The binder, a nanobody, covered a patch of helix, strand and loop on a putative helicase from Micrococcaceae, where acidic and polar side chains lay among hydrophobic ones. All structures and effects described here came from computation, and none was measured by experiment.

Target sequence: MMVRNALFRRVELFADERDRILGELDEVSGWDADAWADAMDDYFDAYDDIYTDAEARSPKLVQIDDNVREHPGIWKVQQTFADPEDNFDWGIRAEVDLAASDDAGYPVLKILSVGEF

Starting nanobody: QVQLVETGGGLVQPGGSLKLSCAASGSIFNIIVMGWYRQAPGKQRELVATMNKVGAIFSEDSVKGRFTISRDNAKNTVYLQMNSLKPEDTAVYYCNAKQRLGKVQEYWGQGTQVTVSS

A model of the two together, with the target as the first chain:
Amino acid sequence: MMVRNALFRRVELFADERDRILGELDEVSGWDADAWADAMDDYFDAYDDIYTDAEARSPKLVQIDDNVREHPGIWKVQQTFADPEDNFDWGIRAEVDLAASDDAGYPVLKILSVGEF
Amino acid sequence: QVQLVETGGGLVQPGGSLKLSCAASGSIFNIIVMGWYRQAPGKQRELVATMNKVGAIFSEDSVKGRFTISRDNAKNTVYLQMNSLKPEDTAVYYCNAKQRLGKVQEYWGQGTQVTVSS
């Protein structure tokens, strides 16, 4: 699933603290390297780790609202982070622009927030 | 202080079903995650399934496909639908909740016995 992979790639980059790479992916939506770095600082102040193993990749940690009747041309998506305390209170909220994604041939994400739910 | 009250445990034959319920009450502010753990005699308490505020589910492989967690956030209630029960599922099932009030506070229920007779 292309959307789930796009979200989890950002989790992997977040775990490796690759704020510059994440910024290059998301600066168009206002999530530049500094925004990602700020989110990393806040997350790692609260938690010692972010998991990227098979359980962290579970599709049940991703919610996709594909109700285009309620939000035309848009999927609303969320990726929950797997943290060491099992609080599951942090994640990525984003939108998938369906027309732009069709044109690009890959999911075009607009990051809305990275933080506490 | 939050109180968790479990219901729905009991004795069931292999292949049977039970639905557990857990309602939270008391000083509720911001419940971030609710779920279920279980402890069989002589074993460590283990995670069964949890669900966060946005509906994300974390569950152990051994119960995937057989157990379904759900929440009614308006009632501060979590449910566990257990299908295709096996003798290995025999345990005390504990409700767990965490809420954020500055720090994360963790709460446990008293537990409800589930017995699957072979």
């Amino acid at each position: 699933m292309m959307v789930r992979n796009a979200l989890f790639r950002r989790v992997e980059l977040f775990a490796d603290e690759r704020d510059r790479i994440l910024g290059e992916l998301d600066e168009v939506s206002g999530w530049d390297a500094d925004a990602w770095a700020d989110a990393m600082d806040d997350y790692f102040d609260a938690y010692d780790d972010i998991y990227t193993d098979a359980e962290a990749r579970s599709p049940k940690l991703v919610q996709i609202d594909d109700n285009v009747r309620e939000h035309p041309g848009i999927w609303k998506v969320q990726q929950t982070f797997a943290d060491p305390e099992d609080n599951f209170d942090w994640g990525i909220r984003a939108e998938v622009d369906l027309a732009a994604s069709d044109d690009a041939g890959y999911p075009v994400l607009k990051i809305l927030s990275v933080g506490e739910f | 202080q939050v109180q968790l009250v479990e219901t729905g445990g009991g004795l069931v034959q292999p292949g049977g079903s039970l639905k557990l319920s857990c309602a939270a009450s008391g000083s509720i502010f911001n419940i971030i995650v609710m779920g279920w753990y279980r402890q069989a005699p002589g074993k460590q308490r283990e995670l069964v399934a949890t669900m966060n505020k946005v509906g994300a589910i974390f569950s152990e492989d051994s119960v995937k496909g057989r157990f379904t967690i759900s929440r009614d956030n308006a009632k501060n209630t979590v449910y566990l639908q257990m299908n295709s029960l096996k003798p290995e599922d025999t345990a005390v099932y504990y409700c767990n909740a965490k809420q954020r009030l500055g720090k994360v506070q963790e709460y446990w229920g008293q537990g409800t016995q589930v017995t699957v007779s072979s």

Residues were numbered sequentially along each chain, not by an antibody scheme. Every substitution was made in the nanobody, and each step began from the best design so far.

The first step substituted N to V at position 52 and I to V at position 57, both in CDR2. N52 had hydrogen-bonded to target T80 and the backbone of target F88, and I57 had rested against target K60, backbone bonded to backbone. Upon these substitutions, the complex was predicted to form far less readily. No reliable pose emerged, possibly because valine cannot make the side-chain hydrogen bonds of N52.

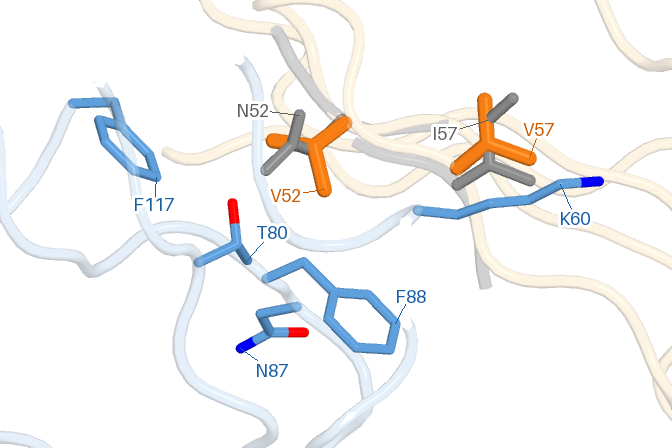
N to V at position 52 and I to V at position 57, overlaid on the earlier pose, with old side chains gray, new ones orange and target residues including K60, T80 and F88 blue. Each close-up shows one of several predicted models, with close polar atoms joined by dashes; the description keeps to bonds found in a majority of the models.

The next step combined F to Y at position 58 with K to R at position 98, in CDR3. F58 had contacted target E55 and F88, while K98 had hydrogen-bonded to target N87 and the backbone of target E85. This variant probably bound much less strongly than the starting design. Its placement was uncertain, and the added hydroxyl may have been difficult to accommodate near target F88.

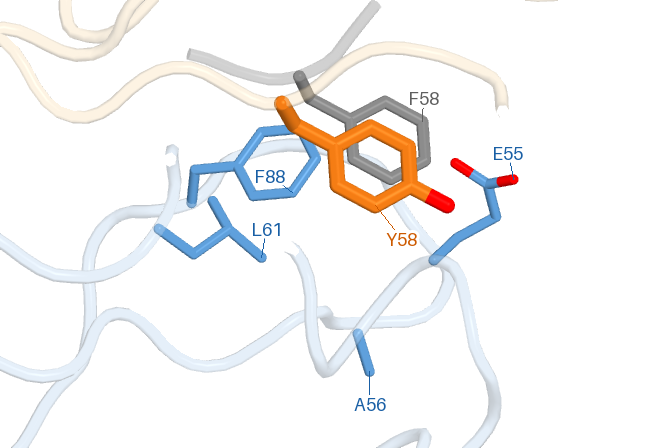
F to Y at position 58, with target E55, L61 and F88.

G to E at position 55 was then paired with I to E at position 57. The binder's G55 had grazed target Q63, and I57 had lain against target K60. Against the best design so far, predicted binding was judged far worse. No dependable pose was found. Glycine permits backbone angles unfavorable to other residues, so replacing it may have strained CDR2.

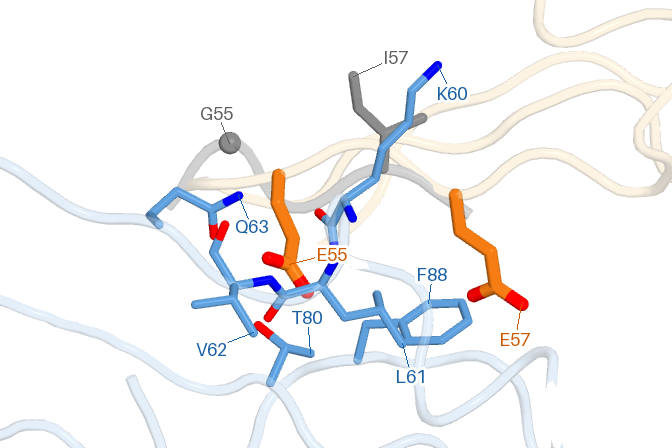
G to E at position 55 and I to E at position 57, overlaid on the earlier pose near target K60 and Q63.

Another step introduced I to N at position 32, V to M at position 54 and R to N at position 100. I32, in CDR1, had contacted target N87 and D89, V54 had met target Q78 and F117, and R100 had formed a salt bridge with target D89. The modelled complex formed far less readily, and its geometry was unresolved. Removing the positive charge was a plausible cause, although two packing residues changed with it.

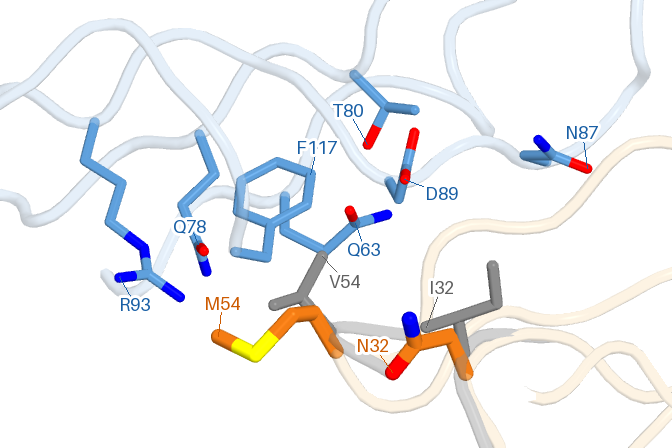
I to N at position 32 and V to M at position 54, overlaid on the earlier pose near target Q78, N87, D89 and F117.

The following variant carried N to M at position 52, G to A at position 55 and F to Y at position 58. N52 and F58 had both contacted target F88, and the glycine had skimmed target Q63. It was expected to bind much less strongly and could not be placed reliably. Methionine, like valine, probably could not replace the hydrogen bonds of N52, but no substitution was isolated.

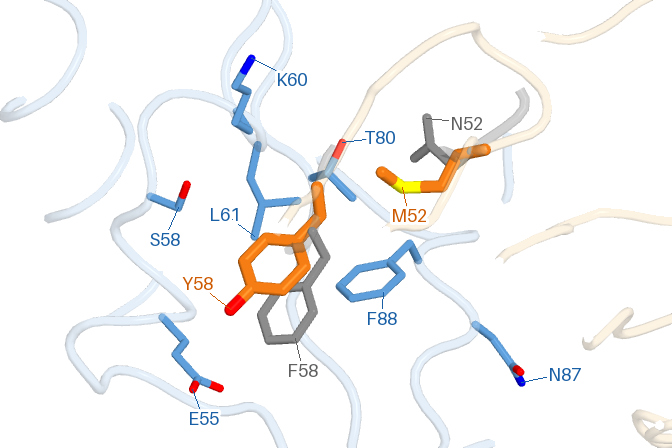
N to M at position 52 and F to Y at position 58, with target E55, T80 and F88.

T to S at position 50 was next combined with I to L at position 57. T50 had lain at the edge of target F88, and I57 against target K60. Computed binding was judged worse than that of the best design so far. The pose was uncertain, and the known contacts did not explain the effect of such conservative changes.

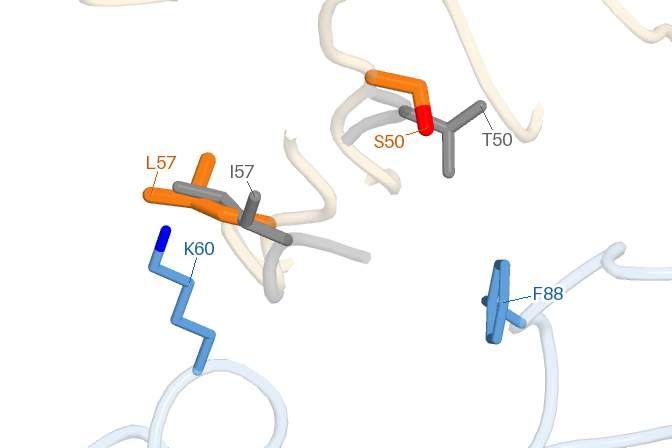
T to S at position 50 and I to L at position 57, with target K60 and F88.

The next step made I to H at position 57 and F to I at position 58, replacing the residues that had met target K60 and target E55 and F88, respectively. The complex was predicted to form more readily, and this variant became the best design so far. H57 kept both the backbone bond and the packing with target K60, while I58 contacted target L61 and F88. Elsewhere, R100 gained a hydrogen bond to target Y47, and framework D61 no longer lay near the like-charged target E55. An aliphatic residue may have fitted this hydrophobic spot better, though neither substitution could be credited alone.

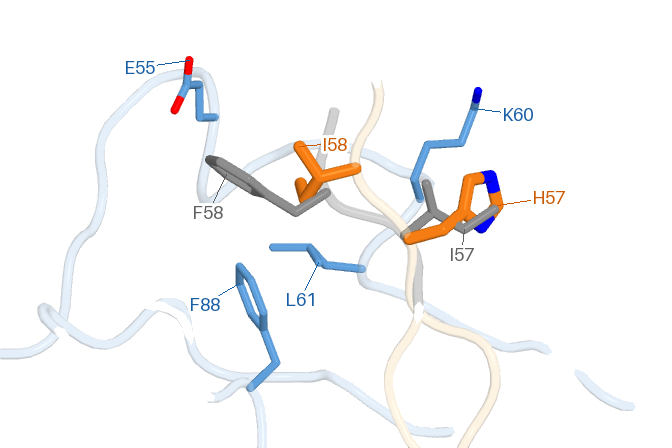
I to H at position 57 and F to I at position 58, with target E55, K60, L61 and F88.

With H57 and I58 in place, I to Y at position 32 was tested alongside H to E at position 57. I32 had contacted target N87 and D89, and H57 target K60. The variant probably bound much less strongly. No trustworthy pose resulted, perhaps because the tyrosine ring crowded the target loop.

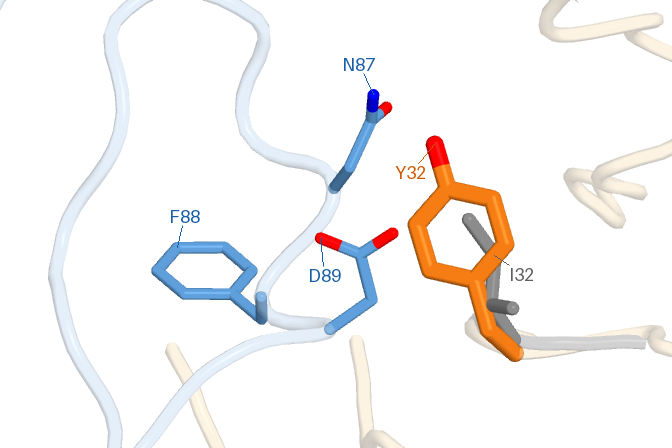
I to Y at position 32, overlaid on the earlier pose near target N87, F88 and D89.

A further step combined H to E at position 57, I to L at position 58 and K to R at position 98. H57 had met target K60, I58 had met target L61 and F88, and K98 had hydrogen-bonded to target N87 and the backbones of target E85 and D86. Predicted binding was judged better than that of the best design so far, and all three were carried forward. E57 and R98 preserved their predecessors' contacts, L58 retained only target F88, and the binder's A56 lost a backbone hydrogen bond to target Q63. These contacts did not explain the gain, although arginine may suit an acidic loop rich in hydrogen-bond acceptors. E57 and R98 had both appeared in poorer variants, so those losses probably reflected the accompanying substitutions or the background.

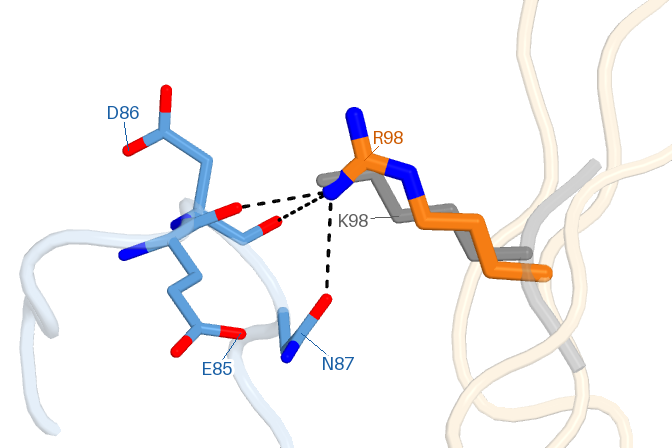
K to R at position 98, with target E85, D86 and N87.

That design received N to S at position 52 and G to I at position 55. N52 had still bridged target T80 and F88, and the glycine had lightly contacted target K60 and Q63. The modelled complex formed far less readily, with no settled pose. Serine may have been too short to span both partners, or isoleucine too bulky for the loop.

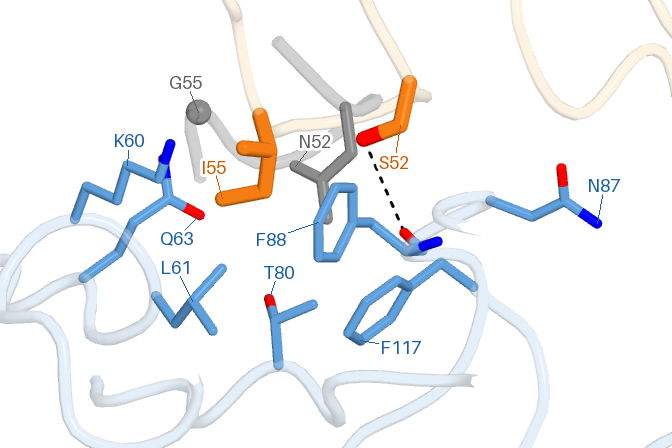
N to S at position 52 and G to I at position 55, with target K60, Q63, T80 and F88.

N to S at position 52 was also paired with E to Q at position 57, altering the link to target T80 and F88 and the residue beside target K60. This variant was expected to bind much less strongly, and its position was uncertain. Glutamine could in principle keep the backbone bond, so loss of the asparagine seemed the likelier cause.

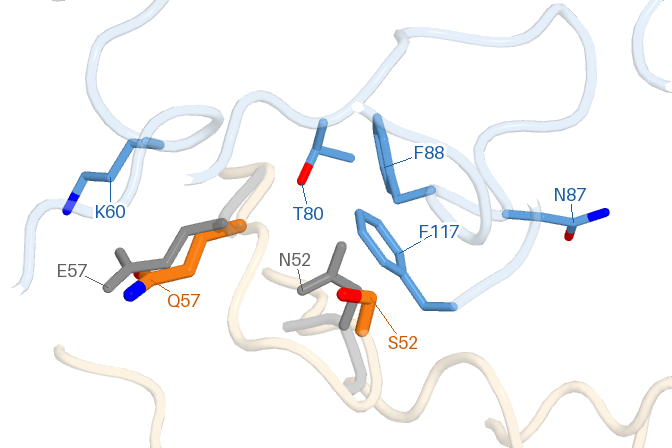
N to S at position 52 and E to Q at position 57, with target K60, T80 and F88.

The next step made G to N at position 55, near target K60 and Q63, and R to L at position 98, where arginine had hydrogen-bonded to target E85, D86 and N87. Computed binding was judged far worse, and no reliable pose emerged. Leucine has neither charge nor side-chain donors, which probably suited this loop poorly, although the glycine was lost too.

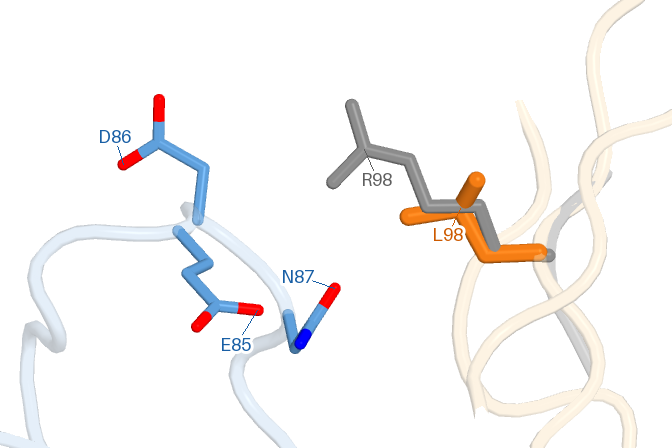
R to L at position 98, overlaid on the earlier pose near target E85, D86 and N87.

G to T at position 55 was then combined with L to I at position 58 and V to Y at position 104. The glycine had grazed target K60 and Q63, L58 had contacted target F88, and V104 had brushed target N87. The complex was predicted to form far less readily and lacked a dependable pose. Because I58 had been accommodated earlier, the threonine or the bulky tyrosine was more likely responsible.

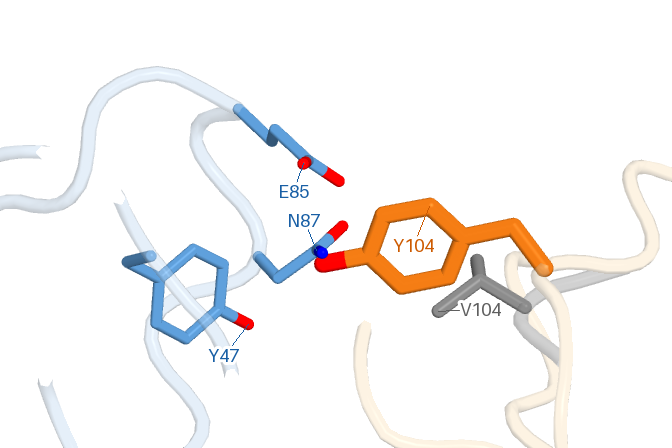
V to Y at position 104, overlaid on the earlier pose near target Y47, E85 and N87.

Another variant carried G to Y at position 55 and A to S at position 56. The glycine had lain near target K60 and Q63, and the alanine against target L61 and T80. It probably bound much less strongly, and its placement was unresolved. The loop may have lacked room for a ring, and serine may have been too polar beside target L61.

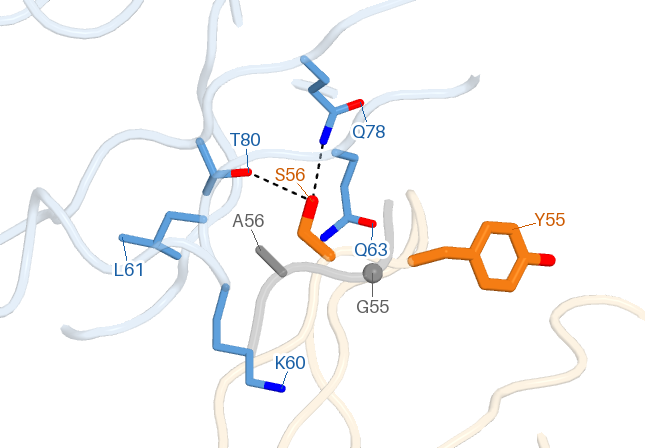
G to Y at position 55 and A to S at position 56, with target K60, L61, Q63 and T80.

V to N at position 54 was tested with V to M at position 104. V54 had contacted target Q78 and F117, whereas V104 had only brushed target N87. Predicted binding was judged far worse than that of the best design so far. No pose was trustworthy, possibly because a polar amide was a poor partner for the ring of target F117.

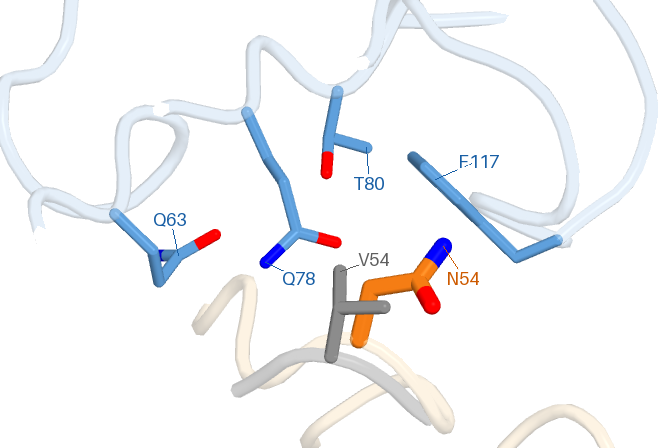
V to N at position 54, overlaid on the earlier pose near target Q78 and F117.

The next step paired V to L at position 33 with T to S at position 50. V33 had made slight contact with target N87, and T50 with target F88. The modelled complex formed more readily, and both substitutions were kept. L33 now rested against target F88, while S50 made no persistent contact. The longer leucine may have reached the ring through space freed by serine. S50 had earlier appeared in a poorer variant, so any benefit from it probably depended on context.

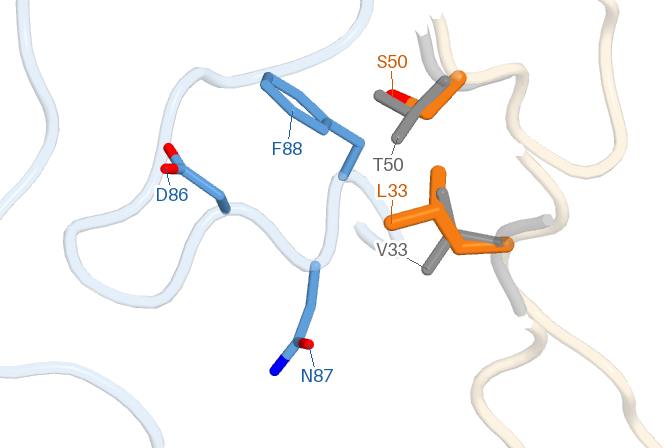
V to L at position 33 and T to S at position 50, with target D86, N87 and F88.

This variant was the best design overall, with a confidently modelled interface and far better predicted binding than the start. It differed from the start by L33, S50, E57, L58 and R98.

Final nanobody: QVQLVETGGGLVQPGGSLKLSCAASGSIFNIILMGWYRQAPGKQRELVASMNKVGAELSEDSVKGRFTISRDNAKNTVYLQMNSLKPEDTAVYYCNARQRLGKVQEYWGQGTQVTVSS

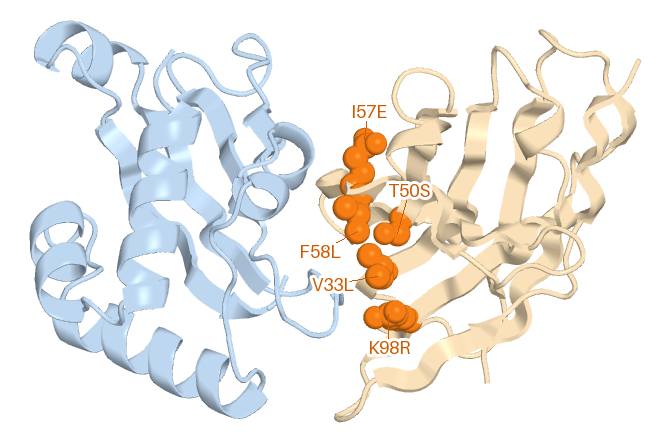
The final complex, with the target pale blue, the binder pale orange and side chains that differ from the start as orange spheres.

On this target, the predictions favored surrounding F88 with the binder's aliphatic L33 and L58 and with N52, whose amide could bond to both target T80 and the F88 backbone. They favored a basic hydrogen-bond donor at position 98 for target E85, D86 and N87, R100 for target D89 and Y47, and I32 against target N87 and D89. In CDR2, the preferred design kept K53 and V54 against target F117, and the small G55 and A56, whose backbones both bonded to target Q63 in the final model. Position 57 bonded to target K60 through its backbone and accepted I, H or E, depending on context.

The predictions disfavored every variant that replaced I32, N52, V54, G55, A56, R100 or V104, put tyrosine at position 58, or removed the charge at position 98. Because substitutions were always made in combination, these cautions remained inferences, best supported for the repeatedly varied N52 and G55.